Antibody mutations at the surface of an excisionase family protein

The surface covered here is a patch of helix and loop, edged by a strand, on an excisionase family DNA binding domain-containing protein from Pseudomonadota. The binder is an antibody Fv with a heavy chain (HC) and a light chain (LC). Every structure and binding outcome below is computed, and none comes from an experiment.

Target: MNQQHLQRGAQPPQSDLLTTEQAAAYLGVKPRSLEVWRCVGRYGLPYLKVGRLVRYRQSDLDAFLERNVRVDHAA

Starting binder: VH: EVQLQQSGPELVKPGASVKMSCKASGYTFTSYTMHWVKQKPGQGLEWIGFIETASGNEKYNEKFKGKATLTSDKSSSTAYMELSSLTSKDSAVYYCARLSEDDDLQAYWGQGTTLTVSS VL: DVLMTQTPLSLPVSLGDQASISCRSSQSLLDDDDDNMLEWYLQKPGQSPKLLIYKASNRASGVPDRFSGSGSGTDFTLKISRVEAEDLGVYYCFQTQHKTLTFGGGTKLEIK

Predicted complex (target, then binder):
Amino acid sequence: MNQQHLQRGAQPPQSDLLTTEQAAAYLGVKPRSLEVWRCVGRYGLPYLKVGRLVRYRQSDLDAFLERNVRVDHAA
Amino acid sequence: EVQLQQSGPELVKPGASVKMSCKASGYTFTSYTMHWVKQKPGQGLEWIGFIETASGNEKYNEKFKGKATLTSDKSSSTAYMELSSLTSKDSAVYYCARLSEDDDLQAYWGQGTTLTVSS
Amino acid sequence: DVLMTQTPLSLPVSLGDQASISCRSSQSLLDDDDDNMLEWYLQKPGQSPKLLIYKASNRASGVPDRFSGSGSGTDFTLKISRVEAEDLGVYYCFQTQHKTLTFGGGTKLEIK
Repeated sequence: MNQQHLQRGAQPPQSDLLTTEQAAAYLGVKPRSLEVWRCVGRYGLPYLKVGRLVRYRQSDLDAFLERNVRVDHAA
Repeated sequence: EVQLQQSGPELVKPGASVKMSCKASGYTFTSYTMHWVKQKPGQGLEWIGFIETASGNEKYNEKFKGKATLTSDKSSSTAYMELSSLTSKDSAVYYCARLSEDDDLQAYWGQGTTLTVSS
Repeated sequence: DVLMTQTPLSLPVSLGDQASISCRSSQSLLDDDDDNMLEWYLQKPGQSPKLLIYKASNRASGVPDRFSGSGSGTDFTLKISRVEAEDLGVYYCFQTQHKTLTFGGGTKLEIK
């Protein structure tokens, strides 16, 4: 009863793919900002097209954040 | 130092295709999009499109769909633009550019590639 | 497409004069962070365009402080407080907020 229903009710693991809304939340920006960035070529943040759907790899979001890290060392 | 070095001038006949290049140096090529811009002699600037160099995703000004094809090669840090079915209206200088982003203090433009389409 | 209208088309000046160039967009250039995604470029004869101003009012690296940008939304102005010979050329505004990126038609700054 519950084992197959739980597997069907639980999404298949989307190991490192995020929707625009999930990626925006992860980056701390608005989803519309990511939509604009894709349209105008701002920041070079990679995305995948799965049919008409847009997905972001977690690894690409992490690499984007790493490019933007400012390292402050305790003086 | 960031540099965009474009391929040399092209003289071609109507109906042919041409592929020009833009070699990037001084920065991580795959971290930035590459834009292309057209300028006819004595005229203004017209945006053609861009390529996201990490993914290969591309967007075009509708005016240039079917005319321009943008590609890139990560291993050589080089962006390419192919122009097809050339006519005299395609005679122009073509620029590649890495545009300003966030609080960037600069944008970077190639020196331009002059294309002359002549019978 | 966002129409970018520059005025004047030609601006003759004497060296040392103030110059003022207008750019009007057919749609707001504000992004979600209230930044105006409007740039100003100078193209000197025989050269590639060079960035002067980004986000409407910020000077690019190495740009003299006699250049200033202002405006918001749909109305933008570039001012040059004291024109020097090296400032001659064509000025373009450029929007990067909407799908098809668009330049203004250009304003030629030339000496009387």

Numbering runs sequentially along each chain, not by an antibody scheme. Binder residues carry HC or LC, and residues without a prefix are the target's. Each variant is compared with its parent, the best design so far.

1. What does LC Met37Glu + LC Gln97Met do? The pair is predicted to diminish binding. LC Glu37 still rests against Arg42, as methionine did, and adds a salt bridge, while LC Met97 settles on Val36, which glutamine only grazed. These apparent gains do not explain the result, and the starting design remains the parent.

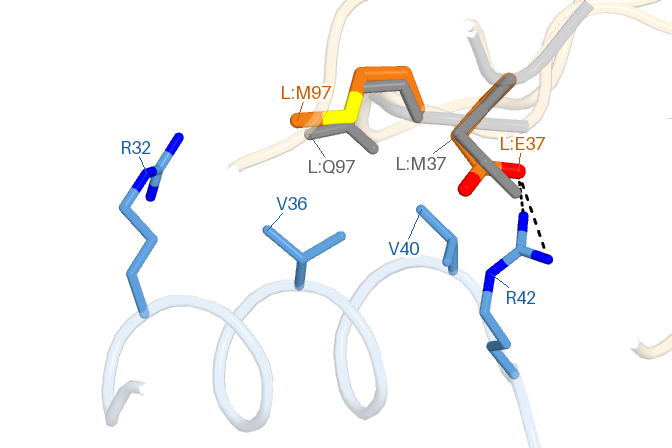
LC Gln97Met and LC Met37Glu near Arg32, Val36, Val40 and Arg42, with old side chains in gray, new ones in orange and target residues in blue. Throughout, dashed lines are the polar contacts of just the one model drawn; only those that persist from model to model count as bonds in the text.

2. How does HC Thr33His + HC Asp102Leu fare? Predicted binding falls sharply, and the variant cannot be placed reliably on the target. In the parent, HC Thr33 hydrogen-bonds to the Gly41 backbone and HC Asp102 to Tyr43. Histidine may be too bulky so close to the main chain, and leucine's side chain cannot hydrogen-bond, but either mutation could be responsible.

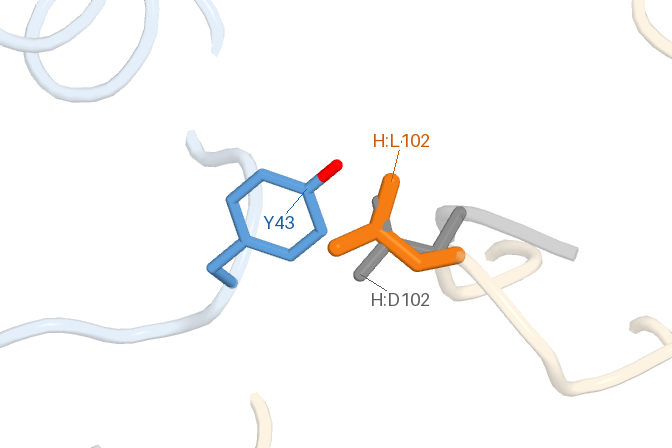
HC Asp102Leu beside Tyr43, with the variant overlaid on the parent's pose.

3. What follows from HC His35Leu + HC Asn57Val? This variant is predicted to diminish binding greatly and yields no trustworthy complex. HC His35 only brushes Val40 and Gly41 in the parent, whereas HC Asn57 lies against Tyr47 and hydrogen-bonds to its backbone. Valine lacks the amide for that bond, a plausible cost, though the other mutation may matter too.

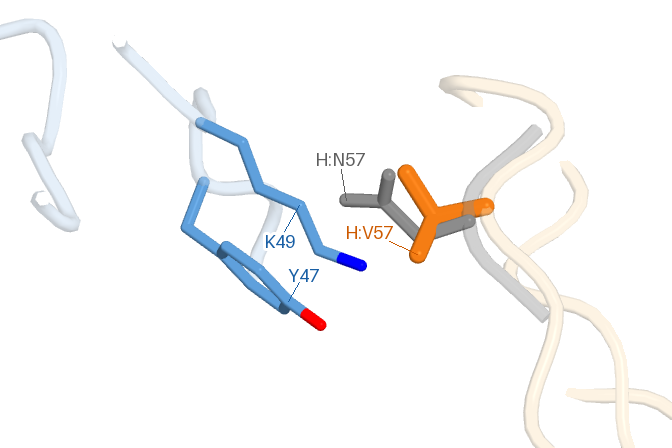
HC Asn57Val near Tyr47 and Lys49, superimposed on the parent's pose.

4. What comes of HC Asp102Lys + LC Thr96Asp? Predicted binding is essentially unchanged, so the parent stays. HC Lys102 gives up the hydrogen bond to Tyr43 and lies against Tyr43 and Asn68, near the like charge of Arg67. LC Asp96 keeps the backbone hydrogen bond to Arg42 and adds a salt bridge. Gain and loss may cancel.

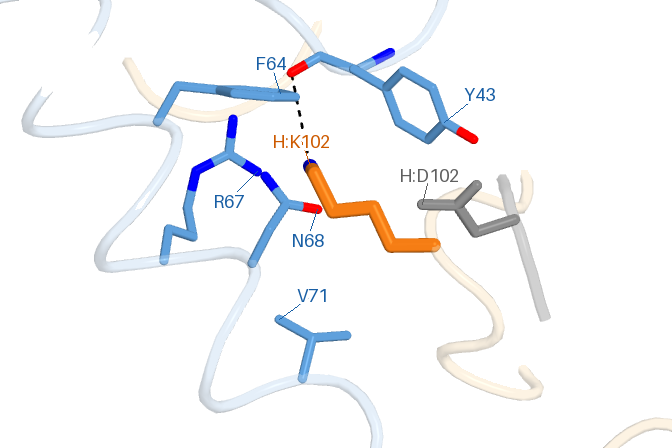
HC Asp102Lys with Tyr43, Arg67 and Asn68.

5. What is the effect of HC Phe50Trp? The larger ring is predicted to diminish binding. Phenylalanine covers Cys39, Val40 and Gly41, and tryptophan adds contact with Arg38 and a hydrogen bond to the Cys39 backbone. However, HC Glu52 shifts from Tyr47 to Pro46, suggesting that the extra bulk disturbs its neighbors.

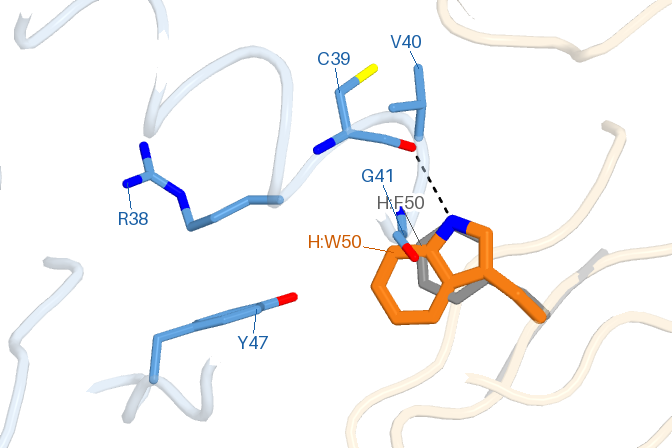
HC Phe50Trp beside Arg38, Cys39, Val40, Gly41 and Tyr47.

6. Where does LC Asp32His + LC Leu101Met lead? A steep drop in binding is predicted, with no dependable placement on the target. The parent's LC Asp32 touches Lys30 and forms a salt bridge with Arg32, and LC Leu101 rests on Val40. Histidine removes a negative charge from a basic patch and methionine reshapes a hydrophobic contact, so both could contribute.

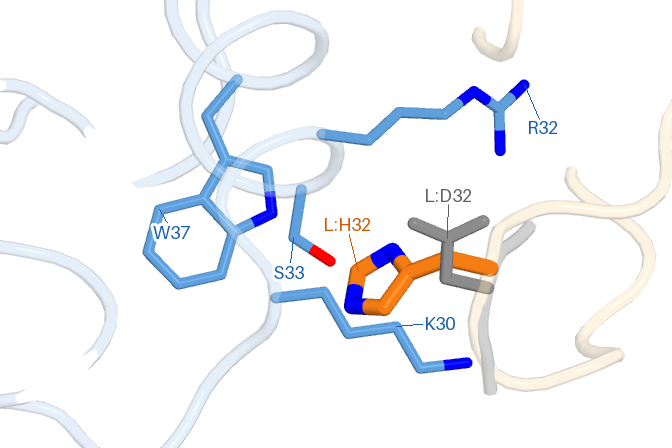
LC Asp32His near Lys30, Arg32 and Ser33, overlaid on the parent's pose.

7. What about LC Leu101Ile? This conservative mutation is predicted to diminish binding. Both side chains touch Val40, so the contacts offer no explanation. Isoleucine branches closer to the backbone and may fit the space less well.

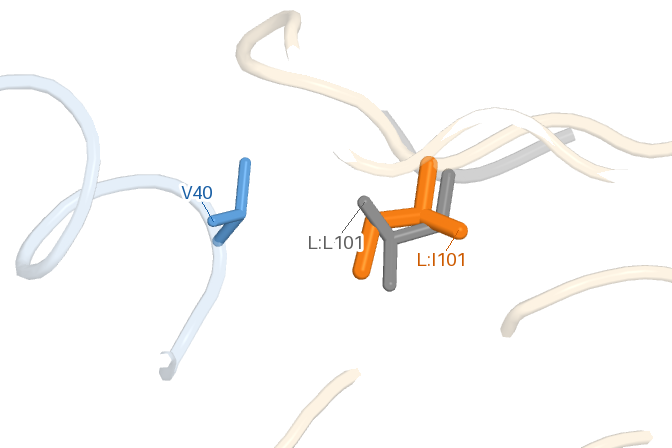
LC Leu101Ile next to Val40.

8. How does HC Phe50Leu + HC Asn57Gly compare? Binding is predicted to diminish severely, and the position of the Fv becomes uncertain. The pair removes both the ring that covers Cys39 to Gly41 and the amide that bonds to the Tyr47 backbone. Their separate costs are unknown.

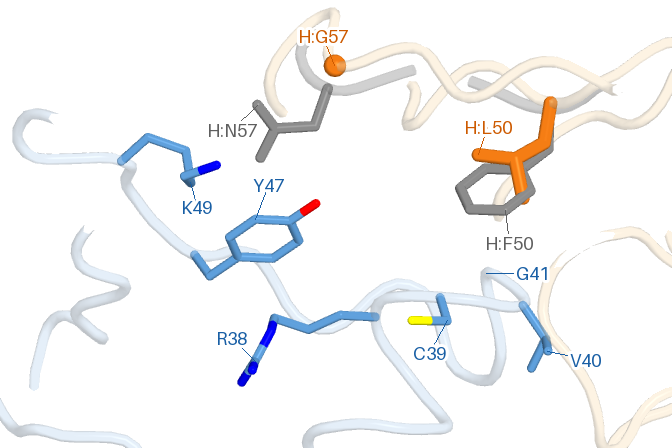
HC Phe50Leu and HC Asn57Gly with Cys39, Val40, Gly41 and Tyr47.

9. What happens with LC Met37Arg? It is predicted to boost binding, and the variant becomes the parent. Arginine keeps methionine's contact with Arg42 and reaches on to hydrogen-bond with Tyr43. That reach apparently outweighs having two positive charges close together, perhaps helped by the acidic residues of the same LC loop.

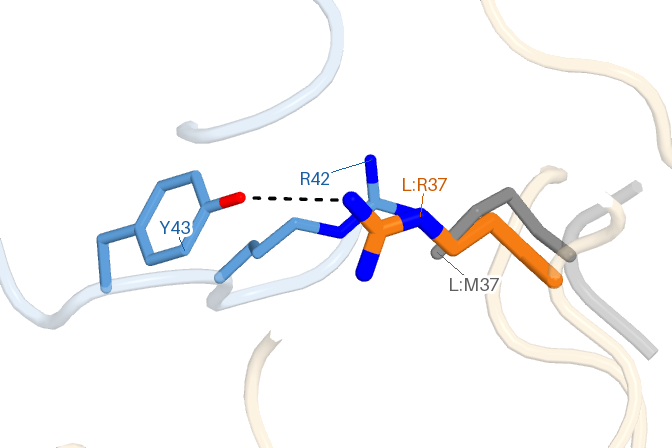
LC Met37Arg beside Arg42 and Tyr43.

10. What does HC Thr33Ser + HC Phe50Pro bring? The prediction is for greatly diminished binding. HC Ser33 preserves threonine's contact and hydrogen bond with Gly41, but HC Pro50 touches only Gly41, letting go of Cys39 and Val40. LC Gln97 also loses a hydrogen bond it makes to Arg42 in this parent. The missing ring is the likelier cause, although it is not tested alone.

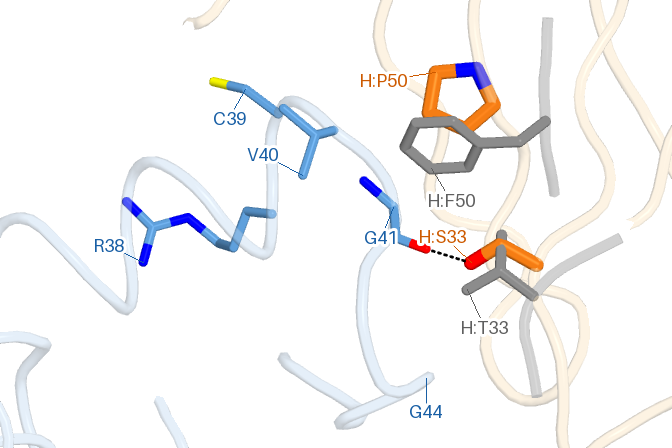
HC Phe50Pro and HC Thr33Ser near Cys39, Val40 and Gly41.

11. How does the binder respond to LC Arg37Gly + LC Gln97Leu? The pair is predicted to diminish binding by a wide margin. Glycine makes no lasting contact where arginine reached Arg42 and Tyr43, and LC Leu97 trades the hydrogen bond to Arg42 for contact with Val36. Both mutations withdraw a partner from Arg42, which probably explains the loss.

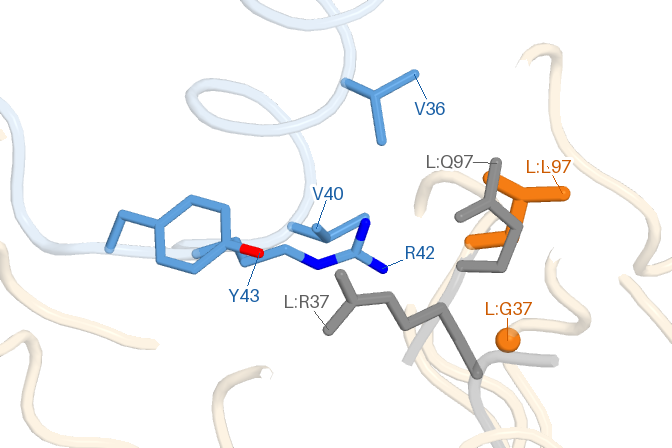
LC Gln97Leu and LC Arg37Gly with Val36, Arg42 and Tyr43.

12. What results from HC Glu52Asn + HC Glu101Gln? Together they are predicted to boost binding, and both pass into the new parent. HC Asn52 exchanges glutamate's contact with Tyr47 for a hydrogen bond to the Leu45 backbone, while HC Gln101 retains the contact and backbone bond with Tyr43. LC Asp31 also gains a salt bridge with Arg42. Neutral amides may suit these uncharged partners because they cost less to pull out of water, though neither mutation can be credited alone.

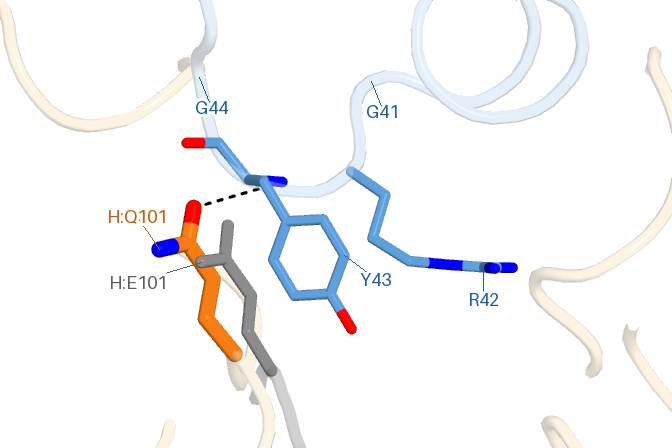
HC Glu101Gln alongside Gly41, Arg42, Tyr43 and Gly44.

13. What does LC Gln97Asp + LC His98Trp change? Modelled binding diminishes. The shorter LC Asp97 loses glutamine's hydrogen bond to Arg42 despite its complementary charge, and LC Trp98 only skims Val40, as histidine did. HC His35 gains a bond to Gly41, but those from HC Gln101 to Tyr43 and LC Asp32 to Ser33 disappear. Reach may matter more than charge at LC position 97.

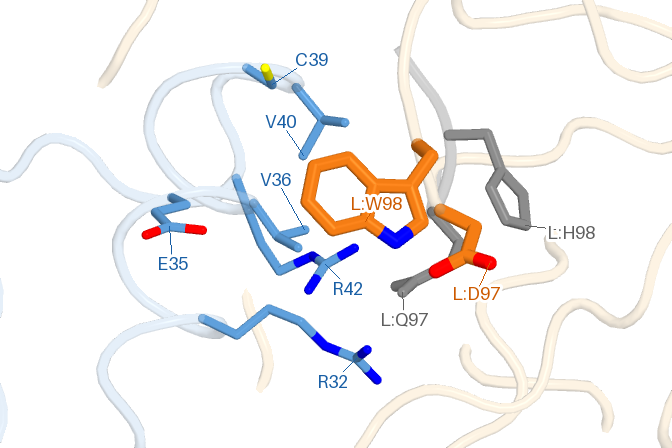
LC Gln97Asp and LC His98Trp near Val36, Val40 and Arg42.

14. How does HC Leu99Asn turn out? It leaves predicted binding about level and is not kept. Leucine has no stable contact with the target, whereas asparagine hydrogen-bonds to the backbone of Gly41 and Arg42. Meanwhile HC Gln101 and LC Arg37 lose their bonds to Tyr43, and LC Asp32 its bond to Ser33, so the exchange seems even.

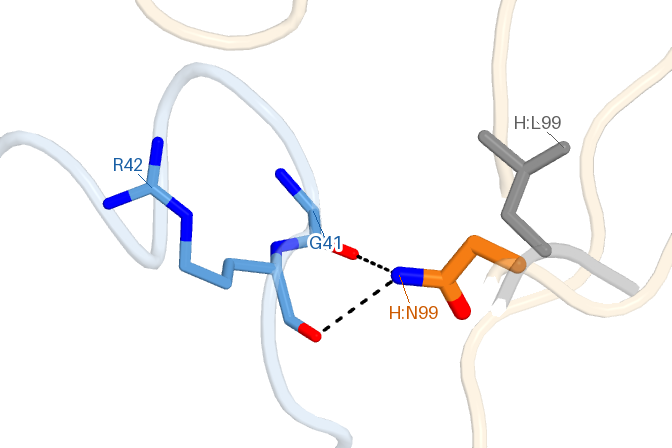
HC Leu99Asn beside Gly41 and Arg42.

15. And HC Asn52Phe? No real change in binding is predicted, and asparagine stays. The ring replaces the bond to the Leu45 backbone with packing against Arg38, Gly44, Leu45 and Tyr47. HC Ser55 leaves Pro46 and HC Asn57 loses its bond to Tyr47, which may offset the broader contact.

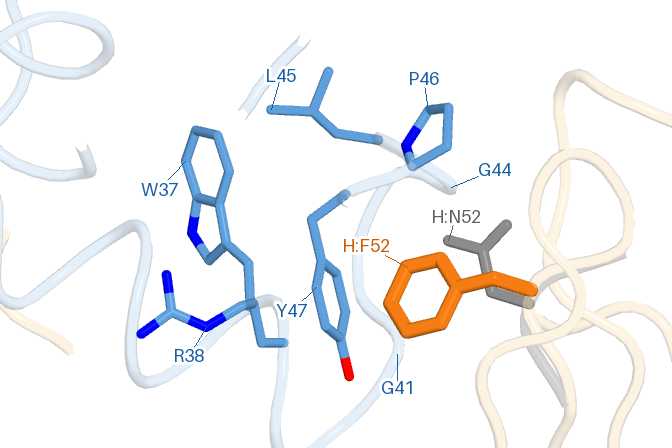
HC Asn52Phe among Arg38, Gly44, Leu45 and Tyr47.

16. What is the outcome of HC Ser55Asp + HC Asp103Thr? This pair is predicted to boost binding and is carried forward. HC Asp55 stays on Pro46 and adds a hydrogen bond to the Tyr47 backbone, where a carboxylate can accept from the main-chain NH. HC Thr103 abandons a salt bridge with Arg70 and merely grazes Asn68. HC Lys59 gains contact with Cys39, while some contacts with Tyr43 and Ser33 lapse. The new backbone bond is a plausible source of the gain, but the two mutations are not separated.

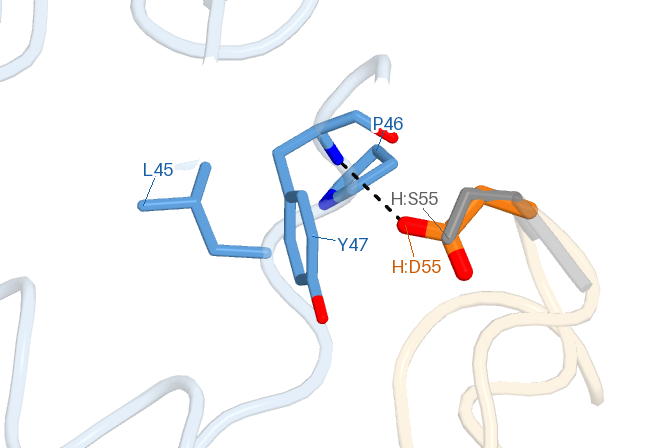
HC Ser55Asp next to Leu45, Pro46 and Tyr47.

17. What does HC Ser31Gln + LC His98Leu do? Predicted binding holds steady, and neither mutation is kept. HC Gln31 stays against Arg67 and adds a hydrogen bond through its own backbone, while LC Leu98, like histidine, hardly meets Val40. Both positions may be too peripheral for these changes to matter.

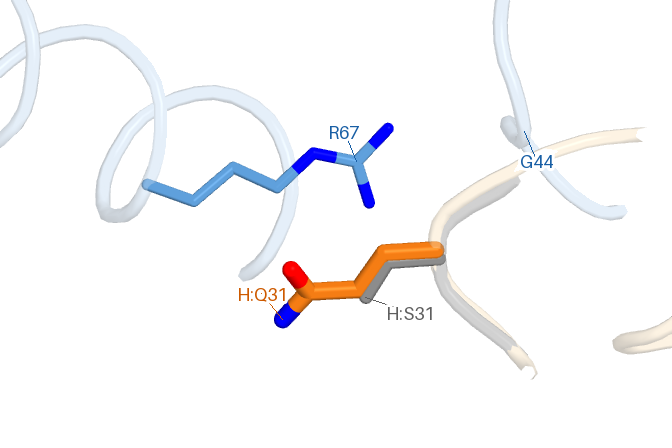
HC Ser31Gln with Gly44 and Arg67.

The best design is variant 16, which combines LC Met37Arg + HC Glu52Asn + HC Glu101Gln + HC Ser55Asp + HC Asp103Thr. It is predicted to bind far better than the starting design, with a confidently modelled interface.

Final binder: VH: EVQLQQSGPELVKPGASVKMSCKASGYTFTSYTMHWVKQKPGQGLEWIGFINTADGNEKYNEKFKGKATLTSDKSSSTAYMELSSLTSKDSAVYYCARLSQDTDLQAYWGQGTTLTVSS VL: DVLMTQTPLSLPVSLGDQASISCRSSQSLLDDDDDNRLEWYLQKPGQSPKLLIYKASNRASGVPDRFSGSGSGTDFTLKISRVEAEDLGVYYCFQTQHKTLTFGGGTKLEIK

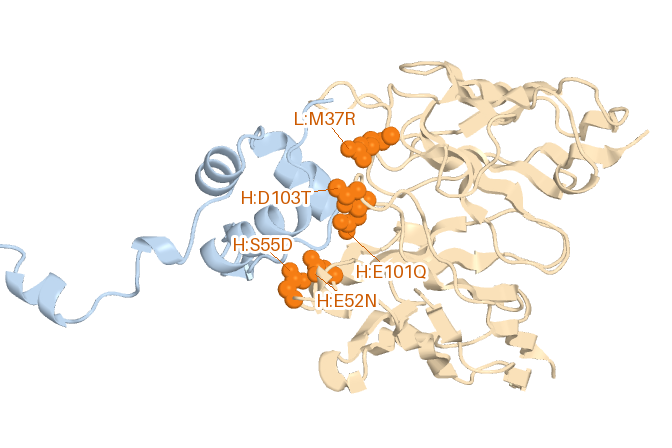
The whole final complex, with the target in pale blue, the binder in pale orange and side chains that differ from the start as orange spheres.

The predictions favor a binder that follows the target from Cys39 to Tyr47. Cys39 and Val40 call for closely fitted hydrophobic side chains, namely phenylalanine at HC 50 and leucine at LC 101. The exposed backbone suits compact polar partners: HC Thr33 and HC His35 at Gly41, HC Asn52 at Leu45, and HC Asp55 and HC Asn57 at Tyr47, though phenylalanine does about as well at HC 52. Tyr43 is met by HC Gln101 and HC Asp102.

Around Arg42, the predictions favor long polar side chains, LC Arg37 and LC Gln97, although the bond from LC Arg37 to Tyr43 is absent from the final model. Acidic partners sit at LC 31 for Arg42 and LC 32 for Arg32. The predictions argue against enlarging or shrinking HC Phe50 and against reshaping LC Leu101. Replacing HC Asn57 or LC Gln97 also looks risky, though that evidence comes only from paired mutations. An added salt bridge or hydrogen bond does not by itself bring a predicted gain, especially when neighboring contacts are lost.